# A Minibinder Against a Rheinheimera DUF192 Protein

## The starting design

The target was a DUF192 domain-containing protein from Rheinheimera. Every structure and binding outcome here was computed, and none was measured.

Target sequence: MLKDKALYRFSDELLLSHLWLPAGFWGRLRGLIGRPALQLSQGMLLANCHAVHMFFMRYRIDVVFIDKDFVITSTVSELAPFSWCSDAGASHTLELAAGAIAYMSLTVGQQLVVRDK

Starting binder: GLFFFGMKVTPEERADIRRAARELLEALRQGKREEAARSFARLLGMDYDEFREETKPYLKEFLEEAERNYLQ

Predicted structure:
Amino acid sequence: MLKDKALYRFSDELLLSHLWLPAGFWGRLRGLIGRPALQLSQGMLLANCHAVHMFFMRYRIDVVFIDKDFVITSTVSELAPFSWCSDAGASHTLELAAGAIAYMSLTVGQQLVVRDK
Amino acid sequence: GLFFFGMKVTPEERADIRRAARELLEALRQGKREEAARSFARLLGMDYDEFREETKPYLKEFLEEAERNYLQ
């Protein structure tokens, strides 16, 4: 089961009206495999994860790595199928629609906030 | 190929992963690749036909990588 929360910039700006959190190792390993492409209002947060694998994916995504305080540590725009990326300094991984980083002006050092709906 | 490292797991999840990896790897060693793929789809919570279609180009590499990574 995926929990459905919301994501905000620390300034209270709403970024994602649907932030999905898979539970457990297997849910995080599946990630977006076999799911429709994310819309700009949607994202997936892989808790306790510092790497993303695009094996089994059919579309590009944007990836944002965040530390334990939910501060952005790095971003990867338009990660292609058959690619991977990681950030050893990250505690969590945020998967977004392709182009979302540019659309929301997400940059290293910004702090994000997850809230219940 | 992809790697399954980079995720932190609970002790309970680690035990489940070890059991699942042993079963998956045994199926692979017996040449039961279809059985292994069905088992892996169940672990991911995916319908098997959908899993096969999404993974068709990479299924062999994926199963071989699982074999390498989960019984060491």

The 72-residue binder gripped the target with an N-terminal loop and three helices. The loop made backbone hydrogen bonds to the target's Arg28, Asn48 and His50. The first two helices lay against the target helix bearing Phe25, Trp26, Leu29 and Arg30, and the third reached the target's Phe55, Phe56, Arg58 and Phe82. Each candidate was made from the template, the best design up to that point, and compared with it.

## M7I/I17V

The binder's loop residue Met7 lay against the target's Phe25, Arg28, Leu29 and Cys49, while its Ile17, in helix 1, met Phe25 and Trp26. The modelled interaction got stronger, and this candidate became the template. Both new side chains kept those partners, and the binder's Phe3 gained contact with target His50. Compact, branched side chains may have fitted more snugly, though neither swap was tested alone.

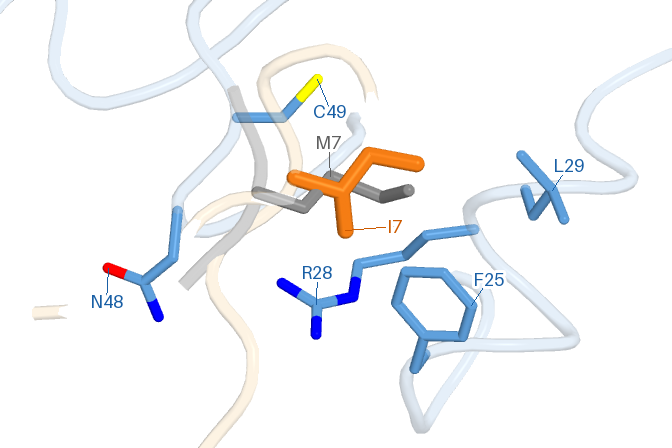
M7I beside target Phe25, Arg28, Leu29 and Cys49, with the old side chain gray, the new one orange and target residues blue. In every panel, a dashed line is a polar contact in that particular model; a bond that most other predictions lack is treated as absent in the text.

## F3T/I7M/L44D

The binder's Phe3 touched target His50, its Ile7 lay among Phe25, Arg28, Leu29 and Cys49, and its Leu44, in helix 2, met Leu29 and Arg30. Predicted binding was greatly reduced, and no reliable pose emerged. Methionine had already been accommodated at position 7, so suspicion fell on the lost ring or the new charge beside the target's Leu29.

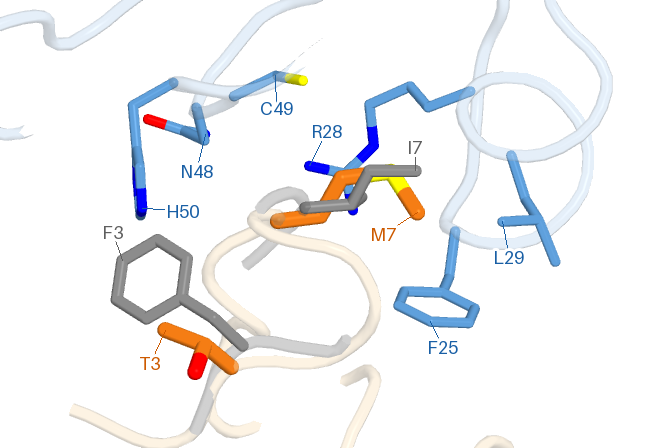
I7M and F3T, with target Phe25, Leu29, Cys49 and His50.

## F4K/E54Q/F62I

The binder's Phe4 rested on target Phe25; in helix 3, Glu54 touched target Arg58 and Phe62 covered target Phe55 and Phe56. The result was a large predicted loss. Lys4 and Gln54 only grazed the target, Ile62 kept just Phe56, and the binder's Val17 left target Trp26. Thinner hydrophobic coverage was a plausible cause.

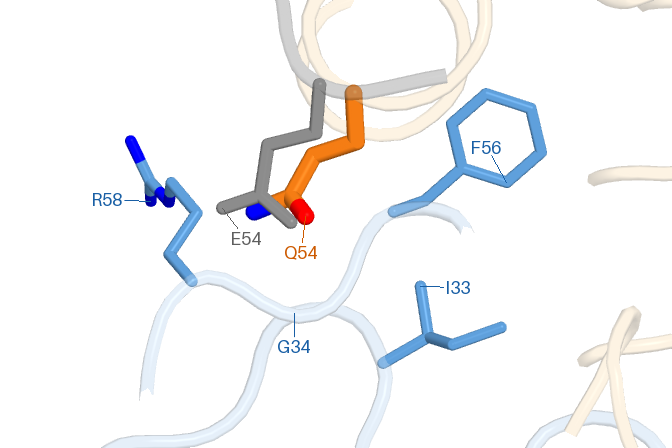
E54Q near target Gly34, Phe56 and Arg58.

## F4Y/E13Q

Like Phe4, the binder's Glu13 in helix 1 touched target Phe25. It also met Gly24, hydrogen-bonded to the Phe25 backbone and formed a salt bridge with Arg28. These swaps were predicted to weaken binding sharply, leaving no dependable pose. Neutral glutamine cannot form that salt bridge, although the added hydroxyl at position 4 may have contributed.

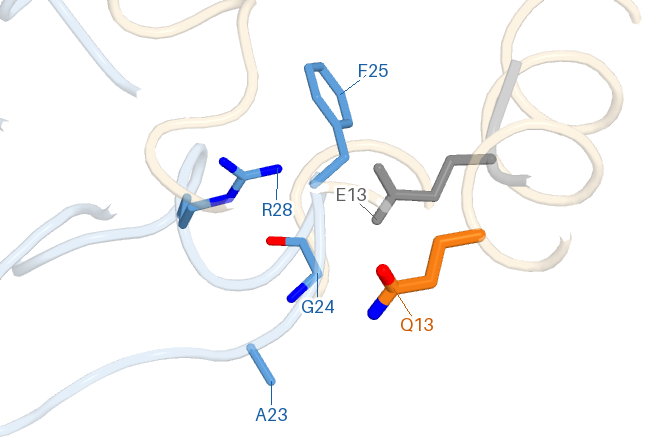
E13Q laid onto the earlier design's pose, with target Gly24, Phe25 and Arg28.

## E54D/E65L

In helix 3, the binder's Glu54 touched target Arg58, and its Glu65 brushed target His53 and Phe55. Predicted binding was essentially unchanged, so the template stayed. Neither replacement held a lasting contact, and the binder's Phe5 left target His53. Both glutamates appeared peripheral.

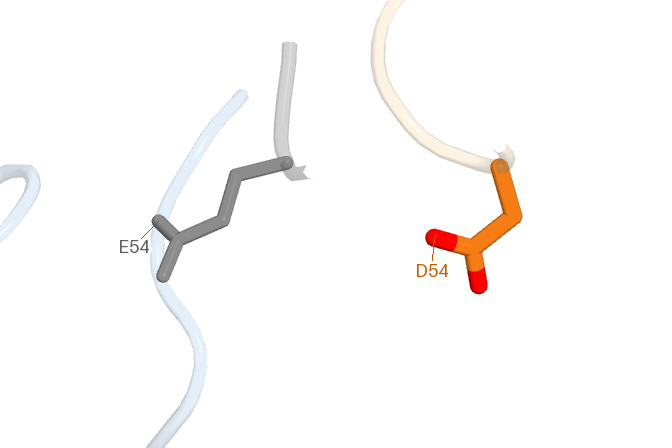
E54D, with the old binder laid onto the new pose and no target residue close enough to draw.

## I7A/F62I

The binder's Ile7 sat among target Phe25, Arg28, Leu29 and Cys49, and its Phe62 on target Phe55 and Phe56. The candidate was about level by the score and was not kept. It docked differently, however: Ala7 only skimmed target His50, and Ile62 moved to target Trp26 and Leu29. The tie therefore said little about either residue's worth in the earlier pose.

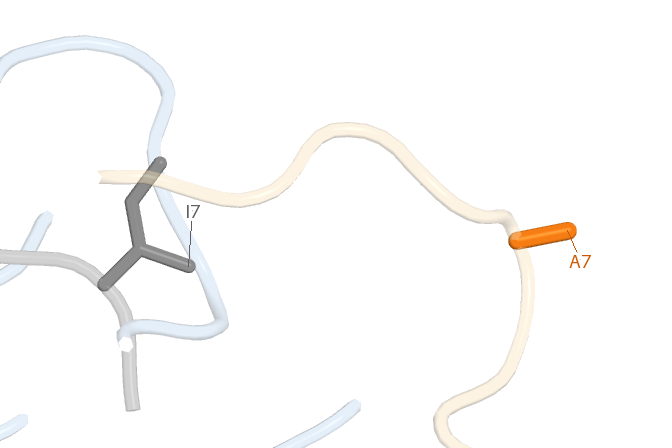
I7A, with the old binder laid onto the new pose and no target residue within drawing range.

## Q30N

The binder's Gln30, in helix 1, had no persistent target contact. The modelled interaction hardly changed, and the template stood. Asn30 was equally detached, as might be expected of a similar amide away from the interface.

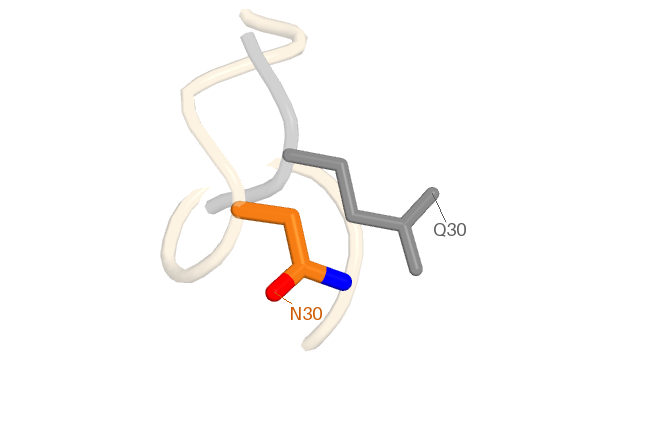
Q30N, with no target residue near enough to show.

## F40K

The binder's Phe40, in helix 2, leaned on target Leu29. This swap was predicted to weaken binding severely, and the complex could not be placed with confidence. Lysine probably put a charge where nonpolar packing was needed, whether against the target or within the binder's own fold.

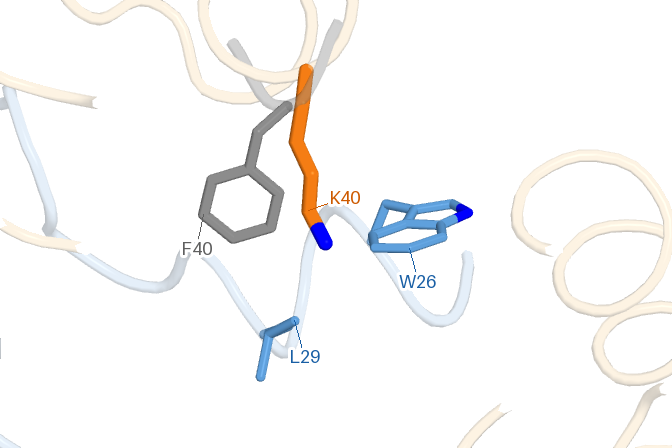
F40K beside target Trp26 and Leu29.

## K8R/L44T/Y58F

The binder's Lys8 touched target Asn48 and made backbone hydrogen bonds to it and Arg28. Its Leu44 met target Leu29 and Arg30, and its Tyr58, in helix 3, met target Phe82. The swaps brought a predicted gain and were carried forward.

Arg8 kept only the Asn48 contacts, and Thr44 made glancing ones. Phe58 now lay against the target's Leu29, Ile33 and Phe56, and the binder's Phe62 against Trp26 and Leu29. The binder's Phe51 and Pro57 picked up target Gly34 and Phe56, respectively. Shedding the hydroxyl may have let the ring at position 58 settle into a nonpolar patch, but no swap was isolated.

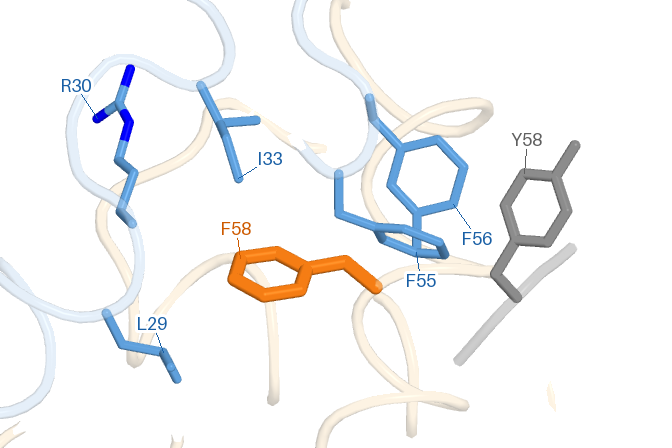
Y58F with target Leu29, Ile33 and Phe56, the old binder laid onto the new pose.

## R8T/F62V

The binder's Arg8 engaged target Asn48, while its Phe62 spanned target Trp26 and Leu29. The modelled interaction got weaker. Thr8 retained the Asn48 contacts and regained the backbone bond to target Arg28, but Val62 reached only Leu29. The lost ring seemed the likelier cost, even though the binder's Phe40 and Thr44 now packed against Trp26.

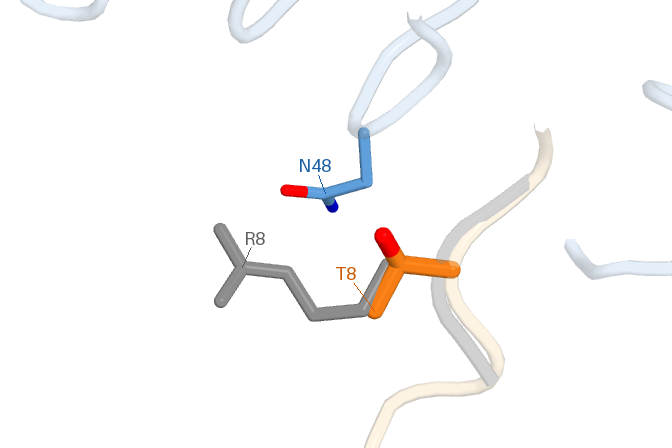
R8T next to target Asn48.

## T55L

The binder's Thr55, in helix 3, no longer had a stable target contact. Predicted binding was improved, making this the new template. Leu55 also stayed off the target, yet the binder's Arg8 regained its backbone bond to target Arg28, its Val17 returned to Trp26 and its Phe62 reached Phe25, while its Glu54 left Phe56. Leucine favors helices more than threonine does and may have steadied the binder.

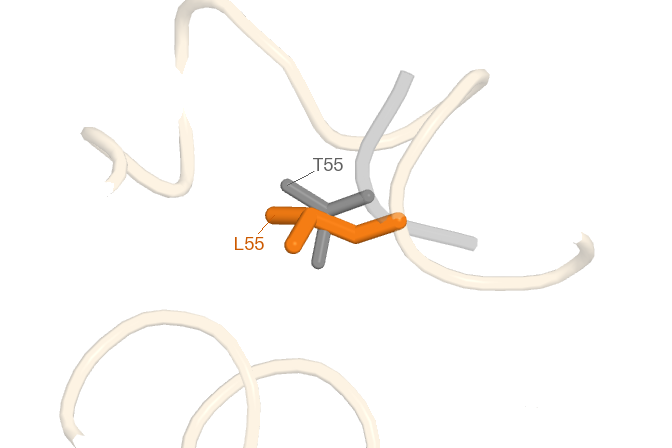
T55L, with no target residue close enough to draw.

## F5Y/E13R

The binder's loop residue Phe5 touched target Leu29 and His53, and its Glu13 still bonded to target Phe25 and Arg28. The candidate was far inferior by the score and lacked a trustworthy pose. Arginine would face Arg28 with a like charge, and tyrosine might bury an unpaired hydroxyl; either could have been responsible.

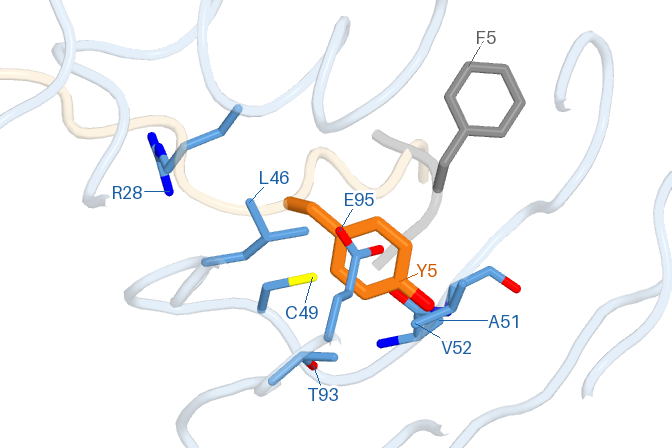
F5Y laid onto the earlier design's pose, with target Arg28, Cys49, Ala51 and Val52.

## L28Y

The binder's Leu28, in helix 1, lay off the interface. Predicted binding was effectively unchanged, and the swap was not retained. Tyr28 likewise found no partner, and a new contact between the binder's Phe40 and target Trp26 brought no evident benefit.

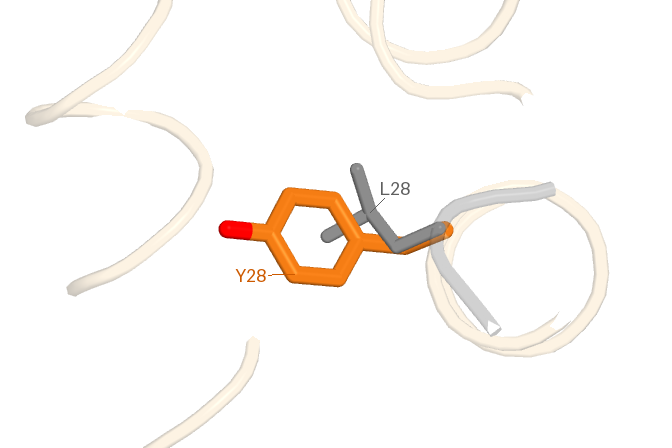
L28Y, with no target residue within drawing range.

## R8K/P11K/P57A

The binder's Arg8 bonded through its backbone to target Arg28 and Asn48, its Pro11 in helix 1 had no regular partner, and its Pro57 touched target Phe56. A predicted loss followed. The replacements kept the same contacts, which left the result unexplained; removing the rigid prolines may have altered the helices.

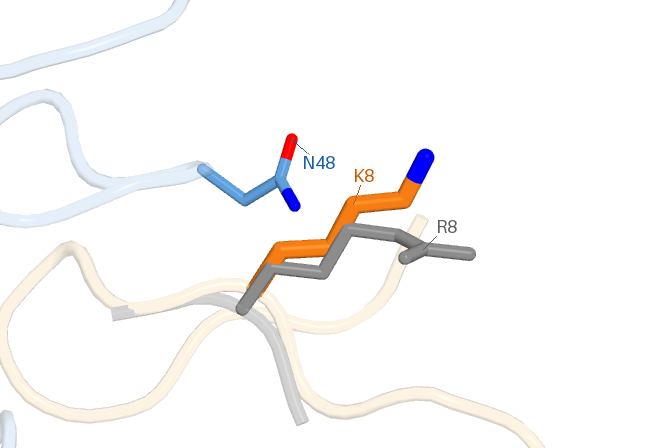
R8K beside target Asn48.

## F4L

The binder's Phe4 rested on target Phe25. The candidate was roughly equal by the score, and the template remained. Leu4 kept the contact, suggesting that a nonpolar side chain sufficed without an aromatic ring.

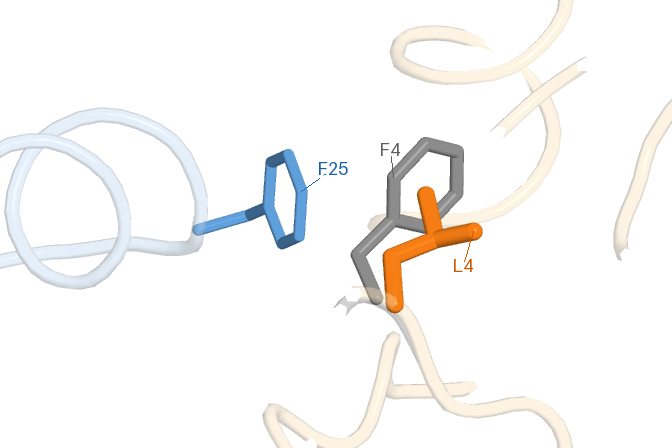
F4L against target Phe25.

## V17I/P57A/F58Y

The binder's Val17 touched target Phe25 and Trp26, its Pro57 met Phe56, and its Phe58 covered Leu29, Ile33 and Phe56. The modelled interaction got much weaker. Ile17 lost Trp26, Ala57 lost Phe56, and Tyr58 traded Leu29 and Ile33 for Phe82. A new salt bridge from the binder's Glu50 to target Arg58 did not compensate. Tyrosine's return to Phe82 suggested that its hydroxyl suited the nonpolar patch poorly, though the other swaps may have shared the blame.

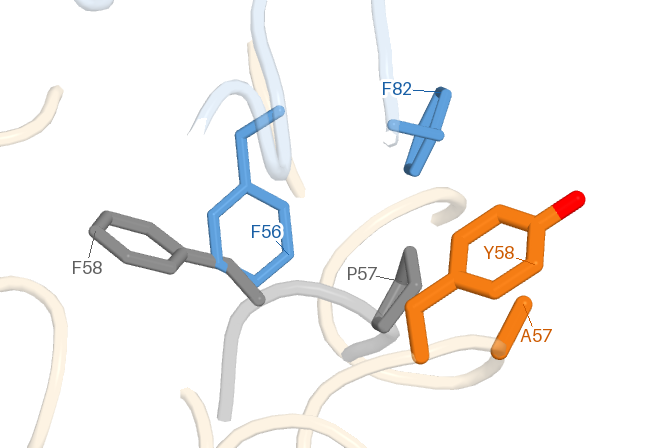
F58Y and P57A with target Phe56 and Phe82, the old binder laid onto the new pose.

## M46G/F58I

The binder's Met46, in the loop after helix 2, lay on target Arg30 and Ile33, and its Phe58 on Leu29, Ile33 and Phe56. Predicted binding was reduced by a wide margin. The pose shifted: Gly46 scarcely reached the target, Ile58 moved to target Phe55 and Phe56, and the binder's Phe40 left Leu29. Shrinking both side chains probably removed the support around target Ile33.

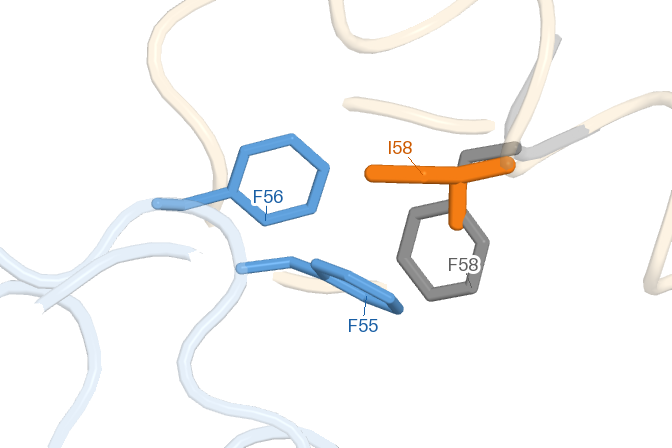
F58I with target Phe55 and Phe56, the old binder laid onto the new pose.

## The final design

The best design was the T55L candidate, carrying M7I/K8R/I17V/L44T/T55L/Y58F. It was far superior to the start by the score, with a confidently predicted interface.

Final binder: GLFFFGIRVTPEERADVRRAARELLEALRQGKREEAARSFARLTGMDYDEFREELKPFLKEFLEEAERNYLQ

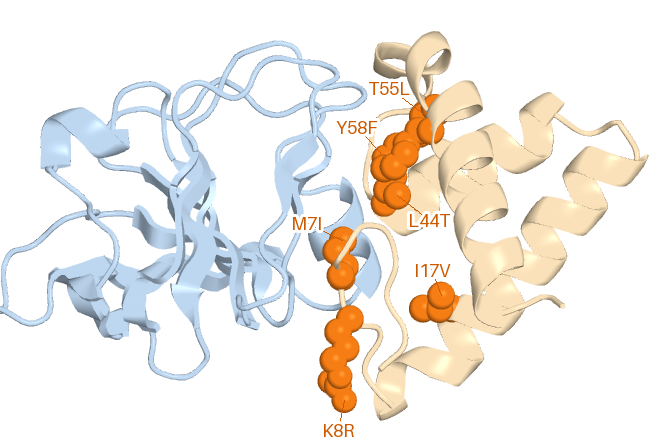
The final complex, with the target pale blue, the binder pale orange and side chains that differ from the start as orange spheres.

## What the target wants

The predictions favored nonpolar coverage of the target's Phe25, Trp26, Leu29, Ile33 and Phe56. The binder supplied it with branched side chains at 7 and 17, phenylalanine at 5, 40, 58 and 62, methionine at 46, and phenylalanine or leucine at 4. Leucine at 55 helped, apparently indirectly.

The favored polar anchors were the binder's Glu13, paired with target Arg28, and backbone hydrogen bonds from its positions 6, 8 and 45 to target His50, Asn48 and Arg30, respectively. Binder positions 28, 30, 54 and 65 tolerated the swaps tried.

The clearest thing to avoid was lysine at binder position 40. On evidence from combined swaps, the predictions also disfavored losing the acid at 13, adding charge at 4 or 44, adding hydroxyls to the rings at 4, 5 or 58, replacing Pro57, and shrinking 46, 58 or 62 within this pose.